# Nanobody design against an HTH gntR-type domain-containing protein

The target was an HTH gntR-type domain-containing protein from Coriobacteriia.

Target sequence: MPIWLQLRHRLVYLIESGLFEEGERLPTVRELSVSLGINYNTVSKVYQDIERDGYINSKRGKGTFVSQIASRGEAGVKDEAETLTDDYIRRCLELGIPLSQIASLLEGRLEVANGSC

Starting nanobody, numbered sequentially along the chain: QVQLQESGGGLVQAGGSLRLSCAVSGSISSINLMGWYRQAPGKQREFVASITKTGRTNYRDSVKGRFTISRDNAKNTVYLQMNSLKPEDTAVYYCNAIKVDSATVTDEYEYWGQGTQVTVSS

Co-folded model of the target and the binder:
């Protein structure tokens, strides 16, 4: 497993488990890269990735903080489903699948799964 | 260095109540998660309840509605109020603390108390 993915999983785990709670301040990218001995750009990309996914937010001049937890019953499920869907769309675009075709690709896979259920 | 000391165990009749205390010999404000576990003879240690820094709680299903975990930051103490006790609740109860290193975020330290016996007679 690549080191950036290990770090991402660890940070997401800490947030989702509640060990890091809404409003807690994370180390800066520089602080964490020094503490772990990991390349600055690697840590920076992990922070950007989990910020995009709504786990953390940056406040200019104040640092980086754990975002509001949306993982209660209904809200938590909805946020996870949105994250999975965004990841699906992103990966499809990376494969060269046009945005206009992503919905029909998904519809085709749903018909296969419905045949299994 | 964090040390945990439980108290408040004892013998009680079914339907009765006990309040366990866990005194923390350090700053409770730096501890990410406090909790209670229990172990009956011949069984695996099992989760009972937990409480985060901000007071979010979680409970084992079999104790939900009967047990309440709370914390008093001024006294560096965590409590477990156990009501409507059943013989099945008989166990040694352990206090647990998890502290995540704020500088590395990957290093975590787990601390356990020595345990306090709770015996529920019918």
């Amino acid at each position: 497993m690549p080191i950036w993915l290990q770090l991402r999983h660890r940070l997401v785990y800490l947030i989702e488990s509640g060990l890091f709670e809404e409003g807690e301040r994370l180390p800066t990218v520089r602080e964490l890269s020094v503490s772990l001995g990991i390349n600055y750009n690697t840590v920076s990309k992990v922070y950007q990735d989990i910020e995009r996914d709504g786990y953390i937010n940056s406040k200019r001049g104040k640092g980086t903080f754990v975002s509001q937890i949306a993982s209660r019953g209904e809200a938590g499920v909805k946020d996870e489903a949105e994250t999975l869907t965004d990841d699906y769309i992103r990966r499809c675009l990376e494969l060269g699948i046009p945005l206009s075709q992503i919905a029909s690709l998904l519809e085709g896979r749903l018909e296969v799964a419905n045949g299994s259920c | 260095q964090v040390q945990l000391q439980e108290s408040g165990g004892g013998l009680v009749q079914a339907g009765g109540s006990l309040r366990l205390s866990c005194a923390v010999s350090g700053s409770i404000s730096s501890i990410n998660l406090m909790g209670w576990y229990r172990q009956a003879p011949g069984k695996q240690r099992e989760f009972v309840a937990s409480i985060t820094k901000t007071g979010r709680t979680n409970y084992r299903d079999s104790v939900k509605g009967r047990f309440t975990i709370s914390r008093d930051n001024a006294k560096n103490t965590v409590y477990l109020q156990m009501n409507s006790l059943k013989p099945e609740d008989t166990a040694v109860y352990y206090c647990n603390a998890i502290k995540v290193d704020s500088a590395t975020v990957t290093d975590e330290y787990e601390y356990w108390g020595q345990g306090t016996q709770v015996t529920v007679s019918s």

All structures and effects on binding described here were computed, and none was measured.

## Round 1: L33→R and T54→S

The starting binder had no reliable pose, so neither L33 in CDR1 nor T54 in CDR2 had assignable contacts. Changing them to arginine and serine was predicted to strengthen binding, and the variant became the template, the best design so far. R33 hydrogen-bonded to the backbone of target S17 and lay against L19, while S54 bonded to target E21 through backbone and side chain. These polar anchors probably helped settle the pose, though their shares could not be separated.

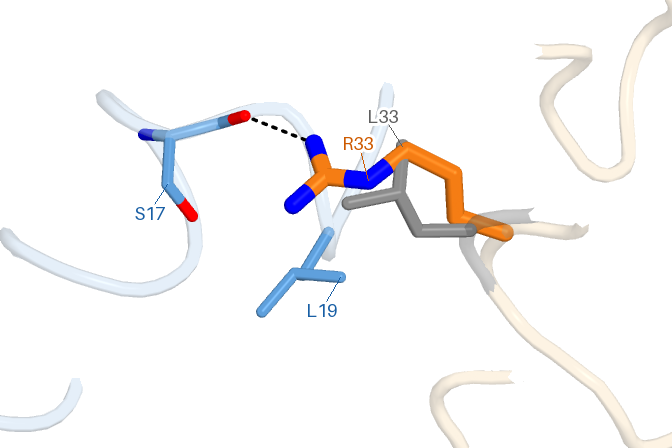
L33→R near target S17 and L19, with the old side chain gray, the new one orange and target residues blue. In every panel, a dashed line is a polar contact in that particular model; only those that persist from model to model count as bonds in the text.

## Round 2: S54→H and I98→Y

Histidine replaced S54, the hydrogen-bonding partner of target E21, and tyrosine replaced I98 in CDR3, which rested on target L19. The variant was far inferior by the score, and the template was kept. No dependable pose remained; either ring may have been too bulky for its site.

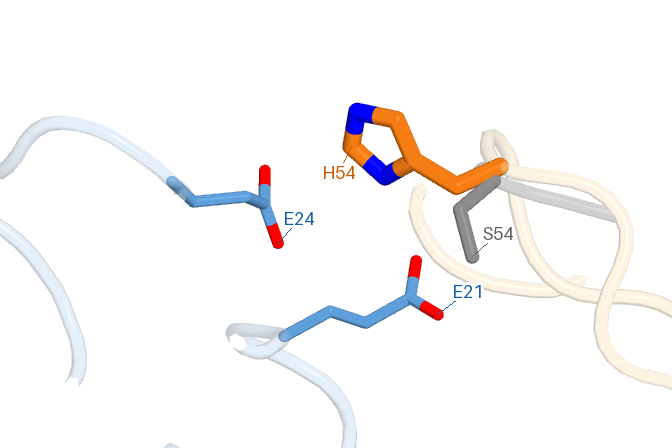
S54→H laid onto the earlier pose, beside target E21 and E24.

## Round 3: T52→N and S102→G

T52, which contacted and hydrogen-bonded to target E21, became asparagine, and S102, which grazed target P27, became glycine. The pair was predicted to be harmless but no improvement, and was not retained. N52 stayed against E21 and bonded instead to the backbone of target G18, while G102 still grazed P27. One hydrogen bond apparently substituted for another.

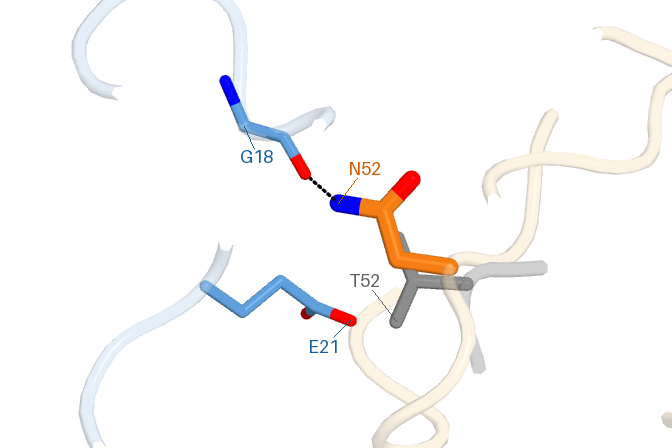
T52→N with target G18 and E21.

## Round 4: N32→Y and I98→Y

Tyrosines replaced N32 and I98, both of which lay against target L19, with N32 also bonding to its backbone. This was predicted to weaken binding greatly, and the template stood. The model lost its defined pose, perhaps through crowding around L19.

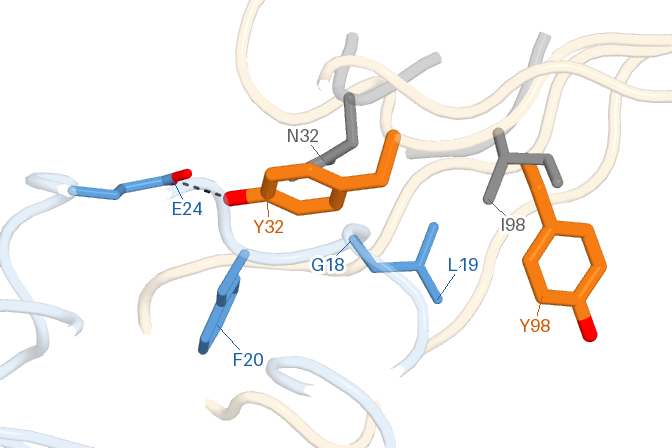
N32→Y and I98→Y near target G18, L19, F20 and E24.

## Round 5: I98→A and E108→Y

Alanine shortened I98, the neighbour of target L19, and tyrosine replaced E108, which formed a salt bridge with target R10. Both changes were discarded as very harmful in combination, according to the prediction. No placement was convincing. Loss of either the hydrophobic contact or the charge pair could account for that.

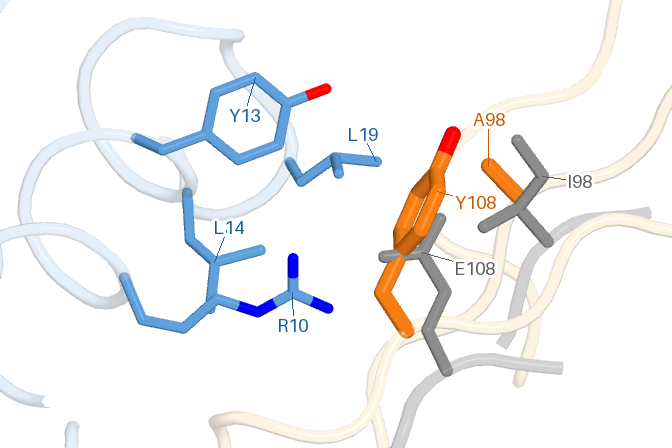
E108→Y and I98→A with target R10, Y13, L14 and L19.

## Round 6: R56→V and I98→D

R56, only lightly touching target E21, became valine, while I98, against target L19, became aspartate. By the score this variant fell far below the template, which was retained. Its pose was unresolved. Burying a carboxylate against leucine is generally costly, and removing an arginine near E21 may have added to the penalty.

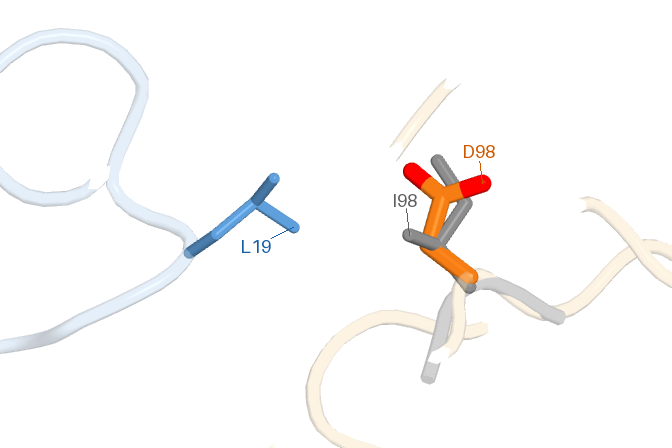
I98→D laid onto the earlier pose, next to target L19.

## Round 7: V105→L and T106→V

Leucine replaced V105, which nestled among target L11, F20, P27 and L32, and valine replaced T106, which lay on target L36. Both original residues made backbone hydrogen bonds with target R10. The changes were predicted to be helpful and entered the template. L105 kept the same partners, while V106 kept L36 but lost its bond to R10. A fuller, less polar fit to this hydrophobic patch plausibly outweighed that loss.

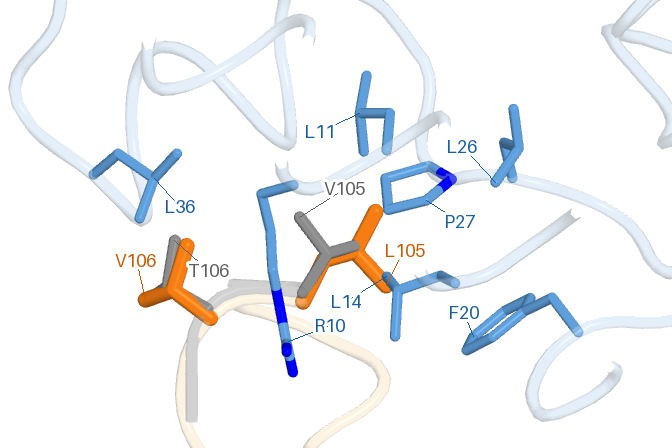
V105→L and T106→V among target R10, L11, L14, F20, L26, P27 and L36.

## Round 8: T52→G and N58→R

T52, still bonded to target E21, was reduced to glycine, and N58, which had no stable contact, became arginine. Superior by the score, this variant became the template.

G52 hardly reached E21, but R58 lay against target S17 and bonded to the backbones of E16 and S17. Binder R33 left S17 and L19 for a hydrogen bond to the G18 backbone and a salt bridge with E21. Binder R56 gained a salt bridge with target E22, while K53 lost one with target E24. Glycine may have made room for R33, although the new arginine could equally explain the gain.

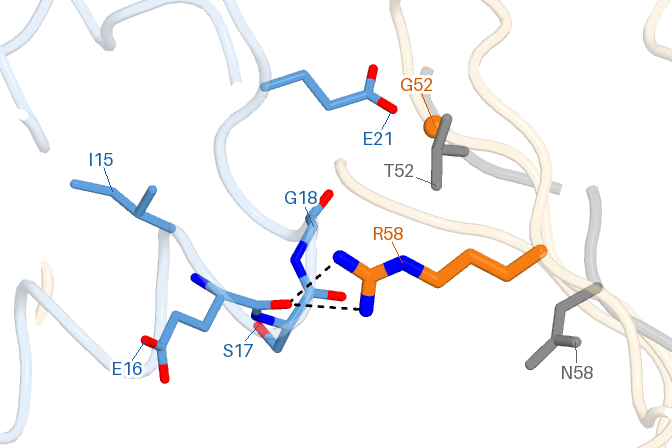
N58→R and T52→G beside target I15, E16, S17, G18 and E21.

## Round 9: K99→R

K99 in CDR3, which had no persistent contact with the target, became arginine. The change was predicted to strengthen binding and was carried forward. R99 had no lasting contact either, so the contacts did not explain the result.

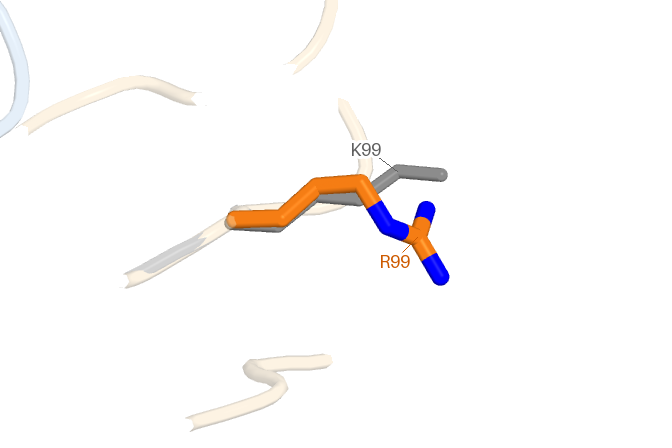
K99→R with the old binder laid onto the new pose and no target residue close enough to draw.

## Round 10: G52→A and S102→L

Alanine replaced G52 and leucine replaced S102, which had only brushed target E21 and P27, respectively. The pair was predicted to be strongly harmful and was dropped. A52 now pressed against E21 and L102 reached target F20, but binder R33 gave up G18 and its E21 salt bridge, returning to S17 and L19. Even a methyl group at 52 may have displaced it, though an effect of L102 could not be excluded.

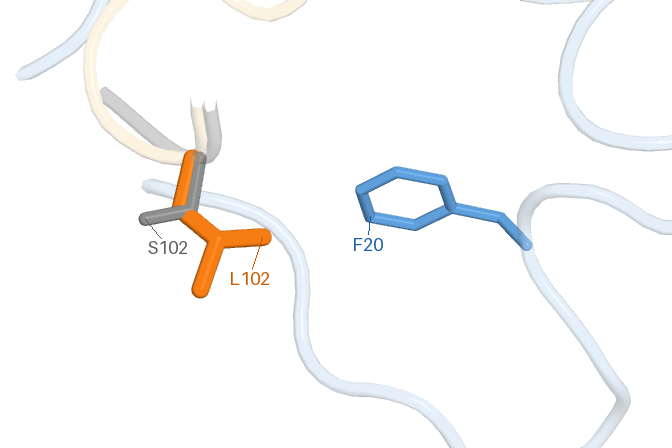
S102→L beside target F20.

## Round 11: G55→I and L105→F

G55, at the edge of target E21, became isoleucine. Phenylalanine replaced L105, by now surrounded by target L11, L14, F20, P27 and L32. Binding was predicted to weaken sharply, so the template stayed. No trustworthy pose emerged. The ring may have overfilled the pocket, or isoleucine may have strained the CDR2 turn.

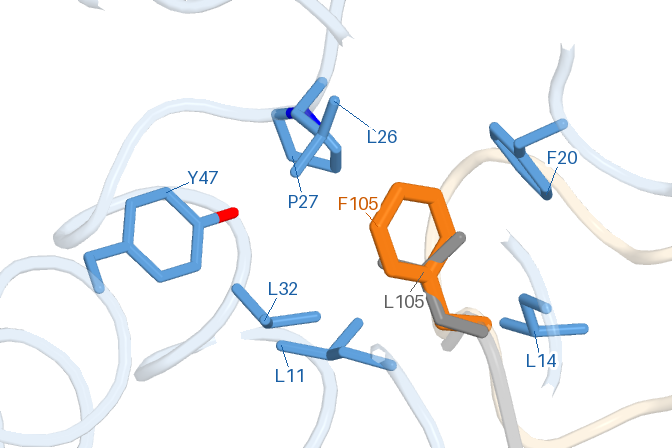
L105→F among target L11, L14, F20, L26, P27, L32 and Y47.

## Round 12: I98→Q and V106→T

Glutamine replaced I98, against target L19, and V106, against target L36, reverted to threonine. The result was much inferior by the score and was set aside. Q98 still touched L19, and T106 recovered the backbone bond to target R10 but lost L36. Both changes brought polar groups to leucine surfaces, a likely cost that the restored bond did not offset.

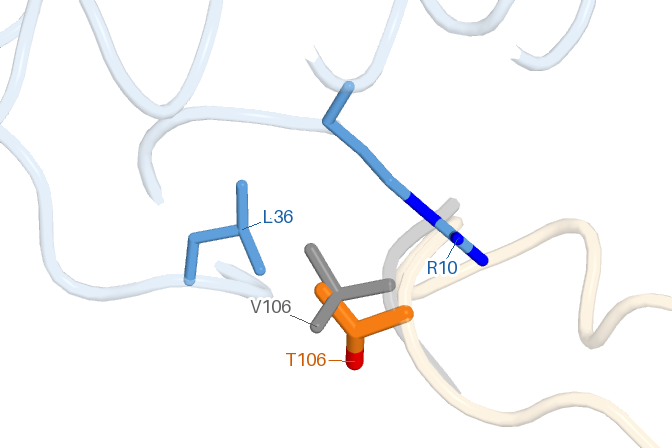
V106→T with target R10 and L36.

## Round 13: V100→G

V100, in contact with target L14, L19 and F20, became glycine. This single change was predicted to be very harmful, and valine was kept. The binder no longer had a well-defined position, probably because glycine left a hydrophobic gap and loosened CDR3.

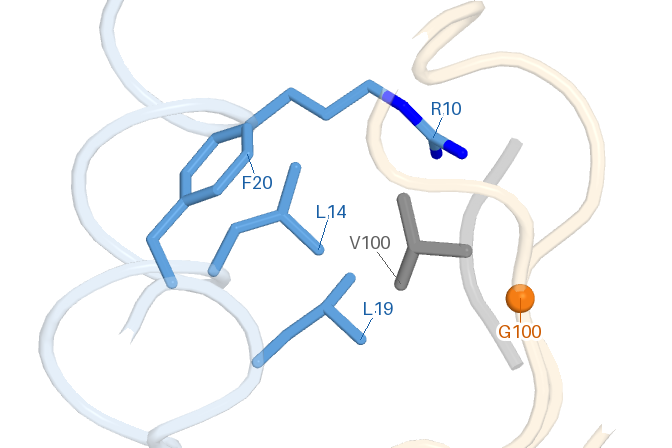
V100→G near target R10, L14, L19 and F20.

## Round 14: N32→Y

Tyrosine alone replaced N32, which touched target L19 and bonded to its backbone. The variant was far inferior by the score and was not adopted. Its pose was uncertain, suggesting that a large ring could not stand in for the short amide. This change might therefore have been enough to cause the loss in round 4.

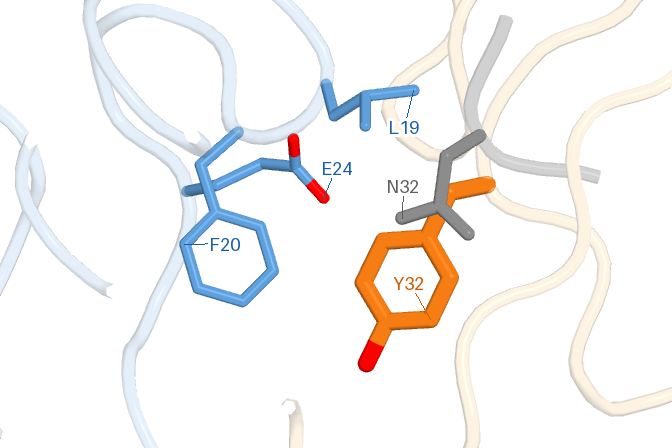
N32→Y beside target L19, F20 and E24.

## Round 15: R33→P and V100→L

Proline replaced R33, the partner of target G18 and E21, and leucine replaced V100, seated on target L14, L19 and F20. A large weakening of binding was predicted, leaving the template unchanged. No credible pose was found. Proline can supply neither the hydrogen bond nor the charge of arginine, so the round did not show whether leucine alone would fit.

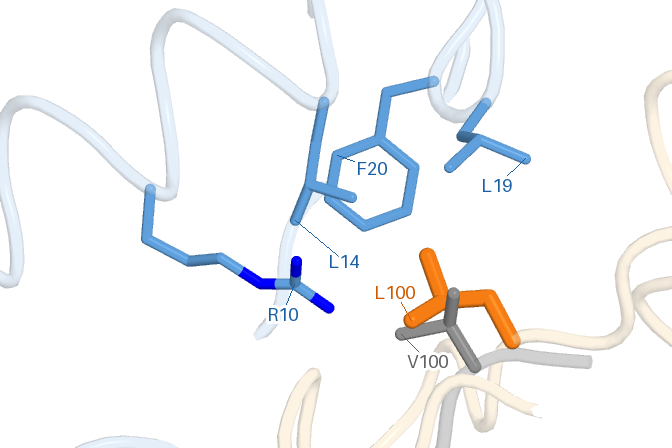
V100→L near target R10, L14, L19 and F20.

## Round 16: T104→Y and L105→Y

Tyrosines replaced T104, which skimmed target L32, S35 and L36, and L105, which occupied the hydrophobic pocket. Predicted to be severely harmful, they were not kept. The pose again became unreliable. As in round 11, a ring at 105 may have been too large, although neither round tested it alone.

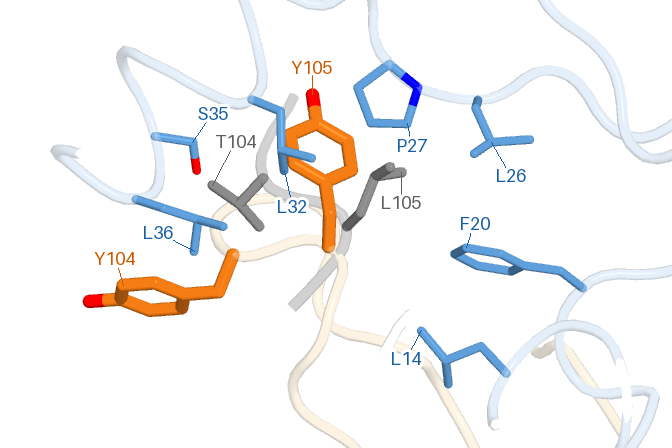
L105→Y and T104→Y among target L14, F20, L26, P27, L32, S35 and L36.

## Round 17: N32→L

N32, bonded to the backbone of target L19 and resting against it, became leucine. This was predicted to weaken binding substantially, and asparagine remained. The model offered no secure pose. Leucine is close to asparagine in size but has no side-chain hydrogen-bonding group, which suggested that the amide mattered and that bulk alone did not explain the tyrosine result.

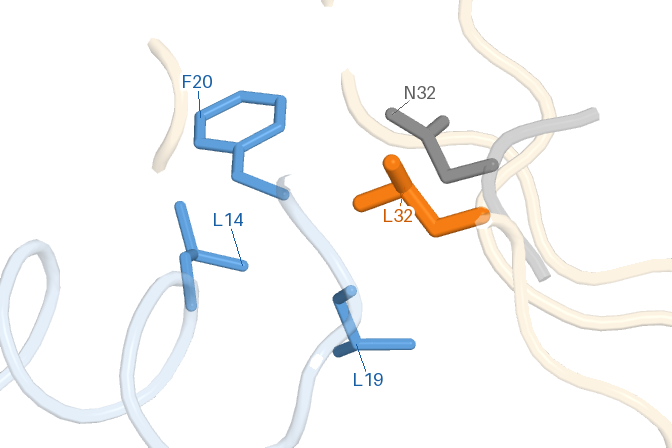
N32→L near target L14, L19 and F20.

## Round 18: G52→R and E108→R

Arginines replaced G52, barely within reach of target E21, and E108, the salt-bridge partner of target R10. The variant scored as far inferior, and the template held. In a shifted pose, R52 bonded to the backbone of target S17 and lay against G18 and E21, while binder R33 lost both G18 and E21. R108 merely grazed target L19, and V106 gained contact with R10. Competition with R33 and repulsion from R10 were both plausible causes.

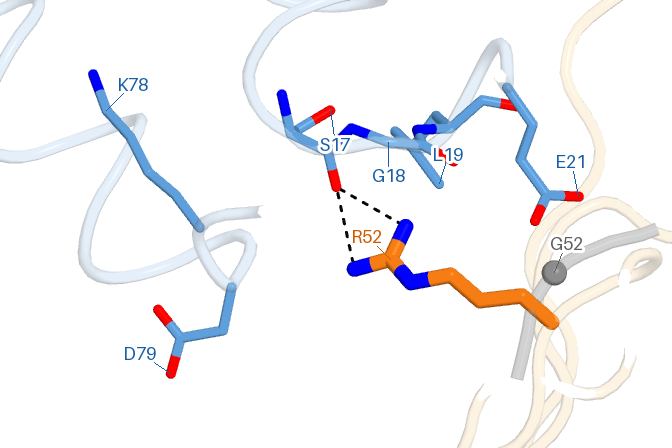
G52→R with target S17, G18, L19, E21, K78 and D79.

## Round 19: G52→H and R56→Q

Histidine replaced G52, at the fringe of target E21, and glutamine replaced R56, which lay on E21 and paired with target E22. These changes were predicted to be markedly harmful and were left out. The pose shifted, with H52 touching E21 and bonding to target E24 and the L19 backbone, and binder R58 pairing with E21. However, Q56 lost the E22 salt bridge, N32 lost its packing against L19, and R33 moved from G18 back to S17 and L19. The new bonds apparently did not repay this disruption.

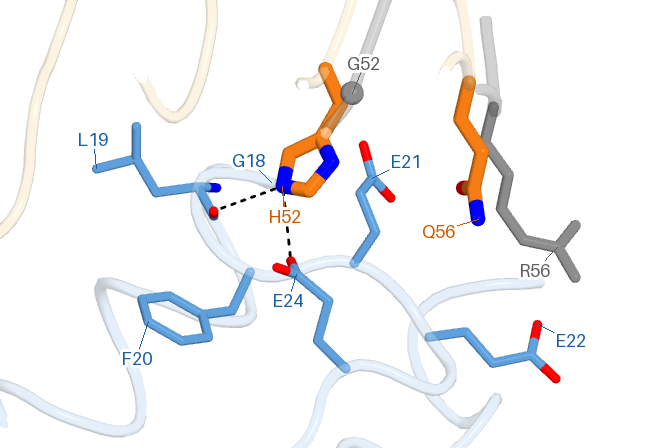
G52→H and R56→Q beside target G18, L19, F20, E21, E22 and E24.

## The resulting design

The best design was the template from round 9, carrying L33→R, T52→G, T54→S, N58→R, K99→R, V105→L and T106→V. It was far superior to the start by the score, with a predicted interface of moderate confidence.

Final sequence: QVQLQESGGGLVQAGGSLRLSCAVSGSISSINRMGWYRQAPGKQREFVASIGKSGRTRYRDSVKGRFTISRDNAKNTVYLQMNSLKPEDTAVYYCNAIRVDSATLVDEYEYWGQGTQVTVSS

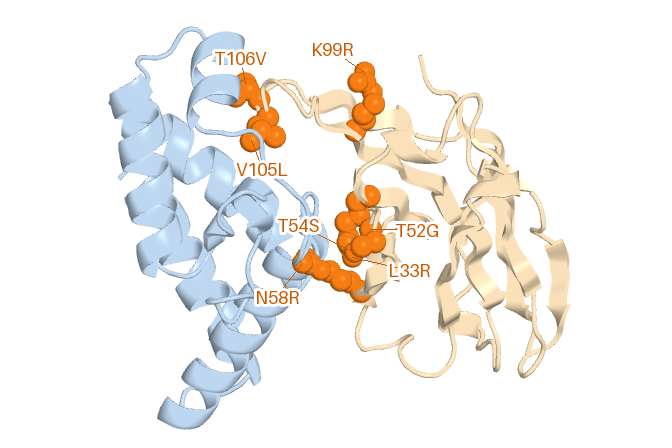
The final complex, with the target pale blue, the binder pale orange and side chains that differ from the start as orange spheres.

## What the target wants from a binder

The predictions favored aliphatic CDR3 side chains on the target's hydrophobic surface: I98 on L19, V100 across L14, L19 and F20, V106 on L36, and L105 among L11, L14, F20, P27 and L32. Beside these, binder E108 paired with target R10, and the backbones of L105 and A103 bonded to target R10 and S35, respectively.

Along the target's stretch from E16 to E22, they favored hydrogen-bond donors and positive charge. Binder N32, R33 and R58 engaged exposed backbone, R33 and R56 paired with E21 and E22, and K53 and S54 hydrogen-bonded to E21. Glycine at 52 seemed to leave room for this network, and arginine was preferred to lysine at 99 for no evident reason.

The clearest things to avoid, each tested alone, were tyrosine or leucine at binder position 32 and glycine at 100. Paired changes argued more tentatively against replacing I98, R33, R56 or E108, placing aromatic rings at 105, or enlarging G52. Added contacts were no assurance of stronger predicted binding when they displaced existing ones.